Binder replacements along an exposed strand of the PapD chaperone

A phenylalanine in the middle of a target strand is the landmark of this site: greasy, aromatic, and lined up with a binder strand that runs alongside it. The target is the P pilus assembly protein, chaperone PapD, from Bacteroidales; chaperones of this family help pilus subunits fold and assemble. The sequence modelled may be only one domain of it. The binder is a 74-residue miniprotein.

Target sequence: MKTRNLLIALIGFFPASIMAQSDFVIEAVYLSCDSTIFIHLVNNTDKPMRIRNSFLDIGSGSHVQFILKDKAGKEITVYDAVFYEGVNYQRFVDISPRSSKTIRYPLQFLVPSSRNVSEIYSVDASCFISYSIPEKNIYENIHKVLTINTKQDLMIYPGYDRYAKRMIITLNNASDHEISVRNPSSAVKFELLNQQGAKFATRSYPFIIKGSGAPSVIKIAPKSSVILEYSFSQIAAGLADPSQVISVEAHFSAYYDIPAKNVTNAFSGRTYTFDAK
Starting binder sequence: MKKKVIFDIEFKDGETKRIPIEVEDVSEKDLENVLEGSGENVDSATYSIPTSNSDYVVRVKGAKKVEIKVEDID

Backbone model:
């Protein structure tokens, strides 16, 4: 997996939800540098998956509806002219085993001409998805609402690669200014769960930058990202039998400053659970 | 080569929306089909611009006017 593809795939492939326990996952990710919402449709099975009733069929079948809100929480009208890309117009969209499809919604095409993308503070993506896995005799309709804060300065996108047994996390600076992230030894907390679902061990680490280490302050350039990495052996450090770990609940606590905006001790937190097996 | 397909949409209350889409590897036939979608009193329409990698889709409901233009880009 290439570094660029890994970054995008990890953002879209390993959401904060209970991904490892679900055959099908929907995740919304906002990249501030593109002002674009990415909807990731993830097939976590080893069988082909089909999304029914293409996203093009307004009001009947699989589709995404948006609610845009300004700083005051007032709705910005999304007129019934919507642009998206990334899937074919068809009665169905096929997703290969262990793969995903991504739909892109630029915010600039969701707002009317009288409004500006900068007025958007929150987006609710209401996803109505009909999917099937015929080889497993599964046919499901799901509705999931994904809420995105488009003005959050520091975004945390965790993911776990079960083949490599590595956790990759993107710290994304969504702002136009440099962010200084404080890096105490408590920045990441891993809670280890056994087969009964009981938390039996805890590990704490600073943010560890892939290939660099753990500086006491992490500076992230405007509209840029830093990649963190933890191996499963670090997560399960000191266990006599690491196979006791069935799942892991990871807690990320980022306290940061933006001197150019007179922001001090702002907080961005994320909880992410993954299946260790 | 590269084309720019521009949707200018006017709604019944006078609000407008402009959707410029840059596309590659699109046939003249598919572009002609999209351009034929210009019109007035568009109750419901879906405009699809298929390419080798992805479809680009504009979905319109309740528009007073839809104007579609194509421009070449270098």
């Amino acid at each position: 997996m290439k570094t660029r593809n890994l970054l995008i795939a990890l953002i879209g492939f390993f959401p904060a939800s209970i991904m490892a326990q679900s055959d099908f996952v929907i995740e919304a990710v906002y990249l501030s540098c593109d002002s674009t919402i990415f909807i990731h449709l993830v097939n976590n099975t080893d069988k082909p998956m089909r999304i029914r009733n293409s996203f093009l069929d307004i009001g009947s079948g699989s589709h995404v509806q948006f609610i845009l809100k300004d700083k005051a929480g007032k709705e910005i009208t999304v007129y019934d002219a919507v642009f998206y890309e990334g899937v074919n117009y068809q009665r169905f969209v096929d997703i290969s085993p262990r793969s995903s499809k991504t739909i892109r919604y630029p915010l600039q095409f969701l707002v009317p001409s009288s409004r500006n993308v900068s007025e958007i503070y929150s987006v609710d993506a209401s996803c109505f998805i009909s999917y099937s896995i015929p080889e497993k005799n599964i046919y499901e309709n799901i509705h999931k609402v994904l809420t995105i804060n488009t003005k959050q300065d520091l975004m945390i996108y965790p993911g776990y690669d079960r083949y490599a047994k590595r956790m990759i996390i993107t710290l994304n600076n969504a702002s136009d200014h440099e962010i200084s992230v404080r890096n105490p030894s408590s920045a990441v907390k891993f809670e280890l769960l056994n087969q009964q679902g009981a938390k039996f061990a805890t590990r704490s680490y600073p943010f560890i930058i892939k290939g660099s280490g753990a500086p006491s302050v992490i500076k992230i350039a405007p509209k840029s990202s830093v990649i963190l990495e933890y191996s499963f052996s670090q997560i399960a450090a000191g266990l006599a039998d690491p196979s006791q770990v069935i799942s892991v609940e990871a807690h990320f606590s980022a306290y940061y400053d933006i001197p150019a905006k007179n922001v001090t001790n702002a907080f961005s937190g994320r909880t992410y659970t993954f299946d260790a097996k | 080569m590269k084309k720019k397909v521009i949707f200018d949409i006017e709604f019944k209350d006078g609000e407008t929306k402009r959707i410029p889409i840059e596309v590659e590897d699109v046939s003249e036939k598919d572009l002609e089909n999209v351009l034929e979608g210009s019109g007035e009193n568009v109750d419901s329409a879906t405009y699809s611009i298929p390419t080798s990698n992805s479809d680009y889709v504009v979905r319109v409901k309740g528009a007073k006017k839809v104007e579609i233009k194509v421009e070449d880009i270098d």

The landmark is target F83, in the strand A81 to E85. In the starting model, binder I19, I21 and Y56 packed against it. Binder V57, R59 and K61 paired through their backbones with target Y84, V82 and D80. A second patch lay around target F109 and the loop V111 to S114, where binder E15, T16, K17 and P20 made their contacts. Both the structures and the verdicts below are a prediction model's reading of the interface; nothing here was measured at the bench.

Trial 1 made one replacement, R59K, in a binder strand. For the R59K variant, the predicted binding affinity held steady, so the parent was unchanged. R59 had packed on target I58 and paired through its backbone with V82. K59 kept both contacts, added packing on F55 and Y84, and formed a side-chain hydrogen bond to the backbone of target S54. The likely reason for so little change is that both side chains are long and positively charged.

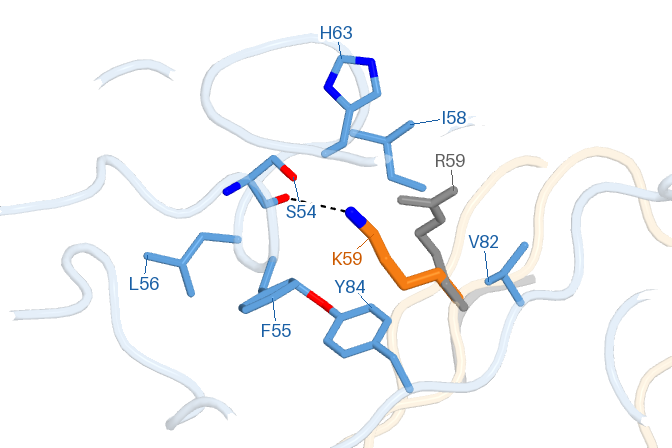
Close-up of R59K, with the old side chain in gray, the new one in orange and target residues, including I58 and V82, in blue. Throughout, dashed lines are the polar contacts of just the one model drawn; some don't hold up in repeat predictions, and the text doesn't count them.

Trial 2 combined I9Y, K17H and I21M. The interaction made by this variant was predicted to lose a great deal of strength against the parent, which stayed in place. Beforehand, I9 packed on target A81, I21 packed on F83, and the K17 side chain packed on A81 and F109 while hydrogen bonding to the backbone of A81, F109 and L110. None of the three new side chains could be placed with confidence. Tyrosine is much bulkier than isoleucine and may have crowded the space near A81, but the trial cannot say which replacement did the harm.

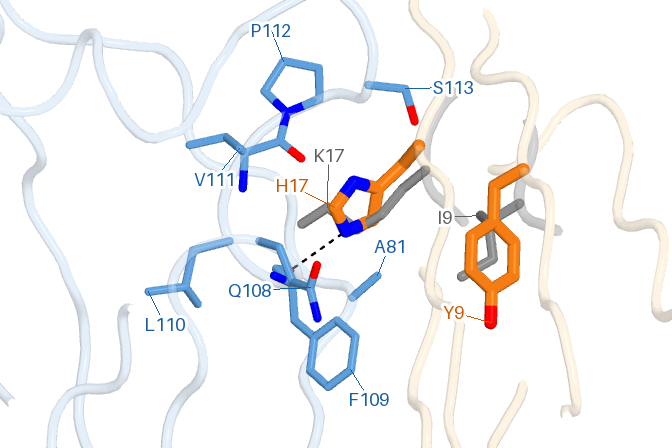
Close-up of K17H and I9Y near target A81, F109 and L110.

Trial 3 made the single replacement P20L. Introduced into this binder, P20L was predicted to impair binding to the target severely, and the parent was kept. P20 had packed on target F109; the model gave no trustworthy position for L20. Leucine is greasy too, so lost hydrophobic character is a poor explanation. Proline's stiffness may be what mattered, since leucine leaves the backbone freer to move.

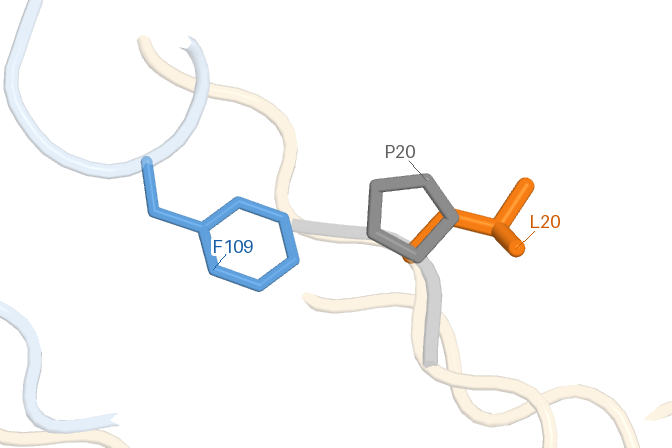
Close-up of P20L beside target F109.

Trial 4 paired F11W with K17Q. It was through these two replacements that the binder was modified, and its predicted affinity for the target rose by a large margin, making this design the new parent. W11 touched the same target residues as F11 had: Y79, D80 and A81. Q17 kept a side-chain hydrogen bond to the backbone of F109 but gave up those to A81 and L110, and its packing moved from A81 and F109 to V111 and P112. Elsewhere, binder V58 gained packing on F83 and V60 lost its contact with A81. Tryptophan's larger aromatic surface may have helped, though the two replacements were not separated.

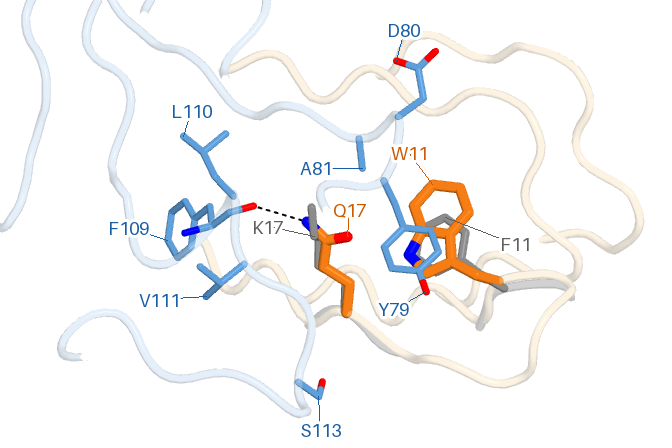
Close-up of K17Q and F11W, with target Y79, D80, A81 and F109 among the residues drawn.

Trial 5 brought together E15Q, Q17N and Y56S. For this variant, the predicted binding affinity declined, and the parent stood. E15 had packed on target Y79 and P112, and its side chain had hydrogen bonded to S114 and to the backbone of S113 and S114. Q15 retained only the Y79 packing and the bond to S114. N17 still reached the backbone of F109 but no longer packed on V111 and P112. S56 made only slight contact where Y56 had packed on F83 and E85, and V58 lost its contact with F83. Asparagine and serine are shorter than the residues they replaced, which fits the thinner packing, but the blame cannot be divided.

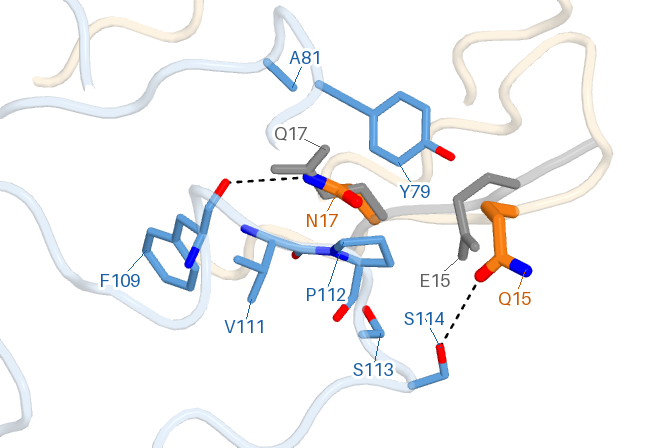
Close-up of Q17N and E15Q near target Y79, F109, P112 and S114.

Trial 6 joined E15P, R59Q and K61L. The interaction made by this variant was expected to be far weaker than the parent's, and the parent was retained. Besides the E15 contacts already described, R59 had packed on target I58 and V82, and K61 on I58 and D80, with both pairing through their backbones to the target strand. No new side chain was confidently positioned. Proline often disturbs strands because its backbone lacks a hydrogen to donate, so E15P is a plausible culprit, not a proven one.

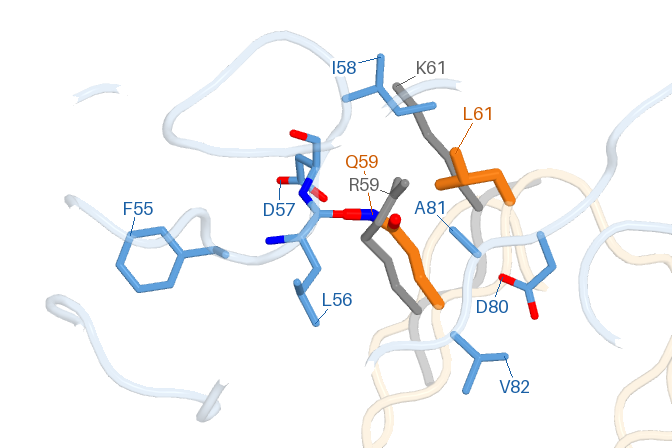
Close-up of R59Q and K61L, with target I58, D80 and V82 among the residues drawn.

Trial 7 made the replacements Q17K and G37N. Introduced into this binder, the pair was predicted to impair binding strongly, leaving the parent as it was. K17 formed side-chain hydrogen bonds to the backbone of target A81 and F109 and packed on F109, but it lost the packing on V111 and P112. Binder W11 also lost its contact with D80. Position 37, in the helix, had no steady target contact before or after. The lost packing may have outweighed the extra hydrogen bond, although an effect of G37N on the binder itself cannot be excluded.

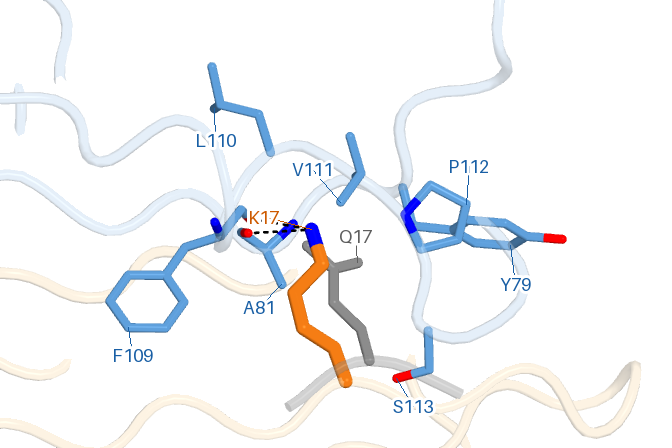
Close-up of Q17K near target A81, F109, V111 and P112.

Trial 8 combined I19P and I21L. It was through these replacements that the binder was modified, and its predicted affinity fell sharply; the parent remained. I19 had packed on target F83 and F109, and I21 on F83. Neither new side chain was reliably placed. A proline within the strand at position 19 could well have disturbed its backbone, but I21L was present too.

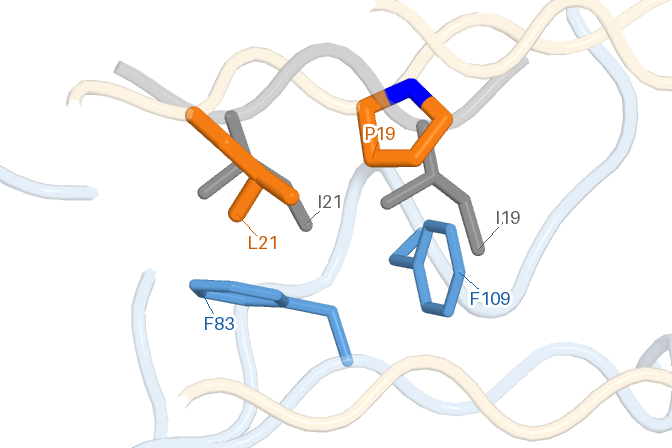
Close-up of I19P and I21L beside target F83 and F109.

Trial 9 grouped S44D, T46I and K64S. For this variant, the affinity was predicted to decline, and the parent was kept. I46 held on to T46's packing against target Y89 and added F55 and L56. D44 lost a faint contact with I58, and position 64 had no steady contact either way. The contacts alone therefore don't explain the decline. One possibility is charge: S44D adds a negative charge and K64S removes a positive one, while the site already contains acidic D57, D80 and E85.

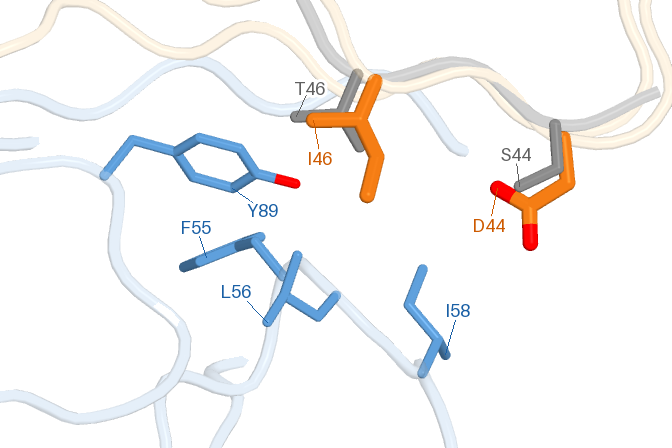
Close-up of T46I and S44D near target F55, L56, I58 and Y89.

Trial 10 paired Q17R with R59M. The interaction made by this variant was modelled as much weaker than the parent's, so the parent did not change. Q17 had bonded to the backbone of target F109 and packed on V111 and P112; R59 had packed on I58 and V82. Neither replacement settled into a dependable position. Arginine is longer than glutamine and charged, which may not suit the space Q17 had filled, but R59M could have contributed.

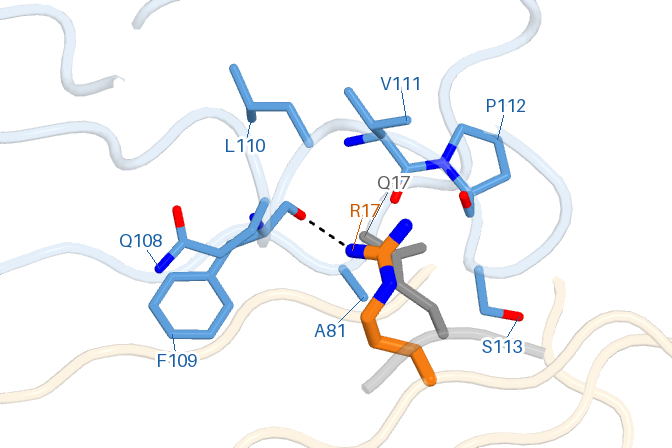
Close-up of Q17R, with target F109, V111 and P112 among the residues drawn.

Trial 11 brought in E15K, I19L and V57D. Introduced together, they were predicted to impair binding to the target badly, and the parent stayed. E15 had bonded to target S113 and S114, I19 had packed on F83 and F109, and V57 had packed on Y84 while pairing with its backbone. All three new side chains were left without a confident placement. V57D puts a charge where a greasy side chain had packed, a likely cost, but its share cannot be isolated.

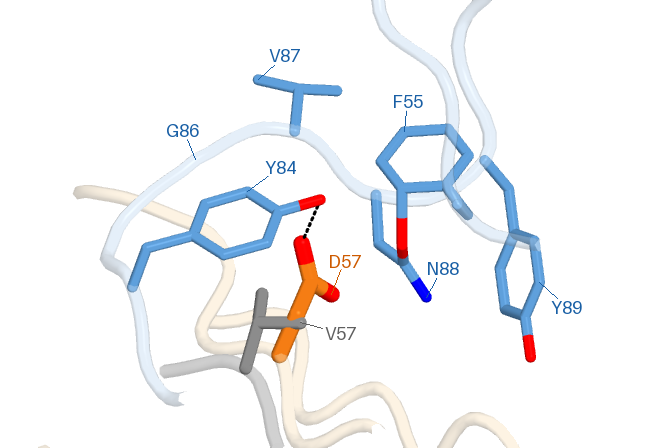
Close-up of V57D near target Y84, V87 and Y89.

Trial 12 made the replacements W11F and T46I. It was through this pair that the binder was modified, and its predicted affinity for the target fell; the parent was retained. F11 still packed on target Y79 and A81 but lost D80. I46 kept Y89 and gained F55, while E15 lost its side-chain hydrogen bond to the backbone of S113. Phenylalanine offers a smaller aromatic surface than tryptophan, which may account for part of the loss.

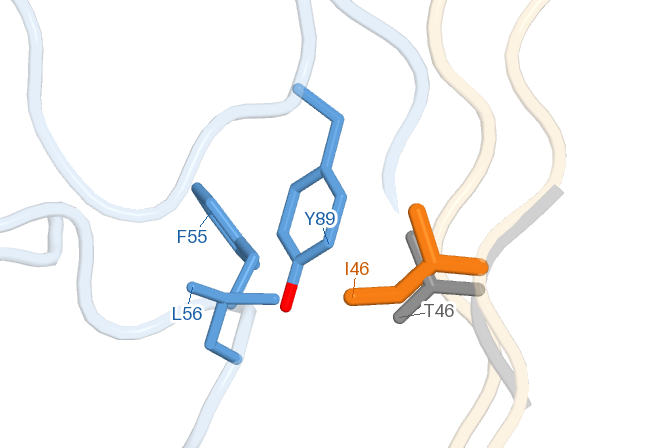
Close-up of T46I near target F55, L56 and Y89.

Trial 13 made one replacement, Y56K. For the Y56K variant, the predicted binding affinity improved, and it became the new parent. Y56 had packed on target F83 and E85. K56 kept the F83 packing and formed a salt bridge with E85. Nearby, binder S54 gained packing on G86 and V87, and the backbone of D55 hydrogen bonded to N88. The attraction between lysine's positive charge and glutamate's negative one probably explains much of the gain.

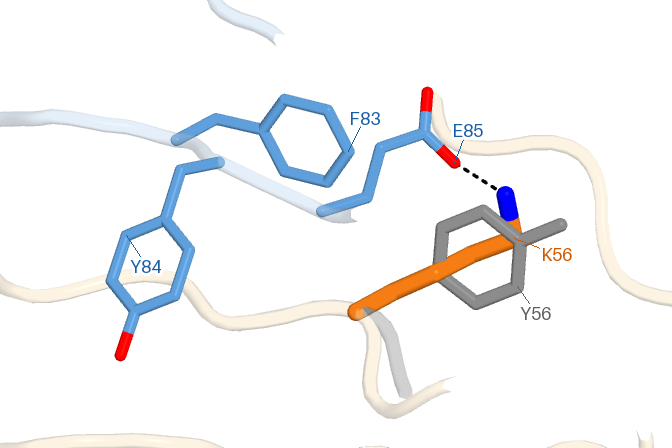
Close-up of Y56K beside target F83, Y84 and E85.

Trial 14 combined D8N, S54H and R59L. The interaction made by this variant was predicted to gain strength over the parent, which it replaced. R59 had packed on target I58 and V82, formed a salt bridge with D80, and hydrogen bonded through its side chain to the backbone of L56. L59 gave up those polar links, packed on L56, D57 and I58, and kept the backbone pairing with V82. H54 preserved S54's contacts with G86 and V87, K61 gained packing on I58, and position 8 had no steady contact throughout. Leucine's greasy side chain suits L56 and I58, a plausible source of the gain, though the three replacements were never separated.

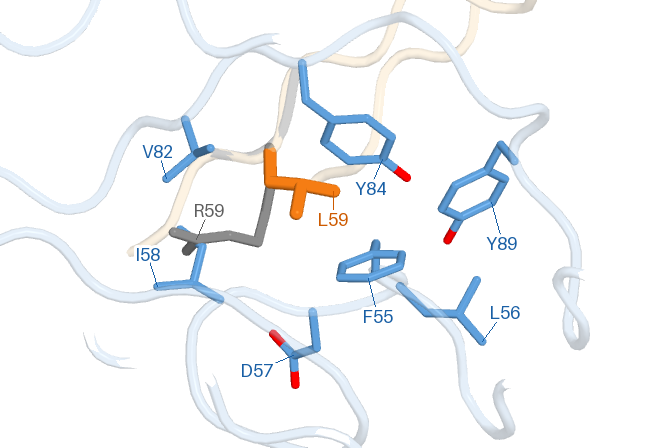
Close-up of R59L, with target L56, D57, I58 and V82 among the residues drawn.

The design from trial 14 finished as the overall best, predicted to bind far better than the starting one.

Final binder sequence: MKKKVIFNIEWKDGETQRIPIEVEDVSEKDLENVLEGSGENVDSATYSIPTSNHDKVVLVKGAKKVEIKVEDID

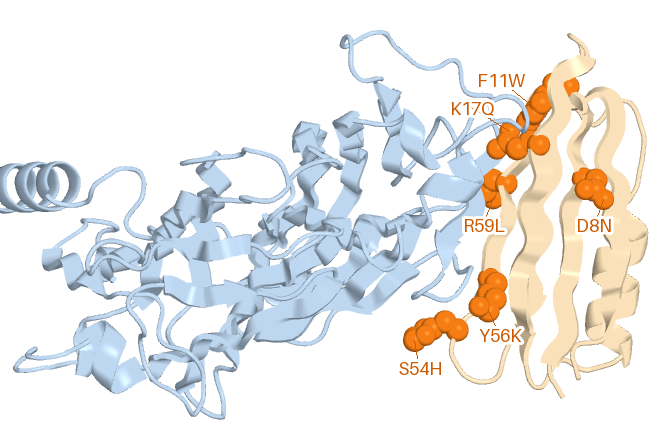
The whole final complex, with the target in pale blue, the binder in pale orange and the side chains that differ from the start shown as orange spheres.

What this target wants, as far as the predictions go, is a binder strand paired along A81 to E85 with well-chosen side chains on either side. The clearest lessons come from single replacements: lysine at position 56, which can reach E85 while still covering F83, and proline at position 20, against F109. Position 59 looks more forgiving. Lysine matched arginine there, and leucine appeared in a favored trio, while glutamine and methionine appeared only in groups that did badly.

Other preferences are less certain because replacements came together. The predictions favor a broad aromatic at 11, with tryptophan ahead of phenylalanine, and glutamine at 17, where lysine, asparagine and arginine all featured in weaker variants. They also favor keeping glutamate at 15 for the serines of the loop, isoleucine at 19 and 21 for F83, and valine at 57 beside Y84. It seems wise to avoid new prolines at 15 and 19, and to be wary of adding negative charge near D57, D80 and E85. Extra contact is no guarantee either: isoleucine at 46 touched more of the target in both its trials, yet both variants were predicted to be weaker.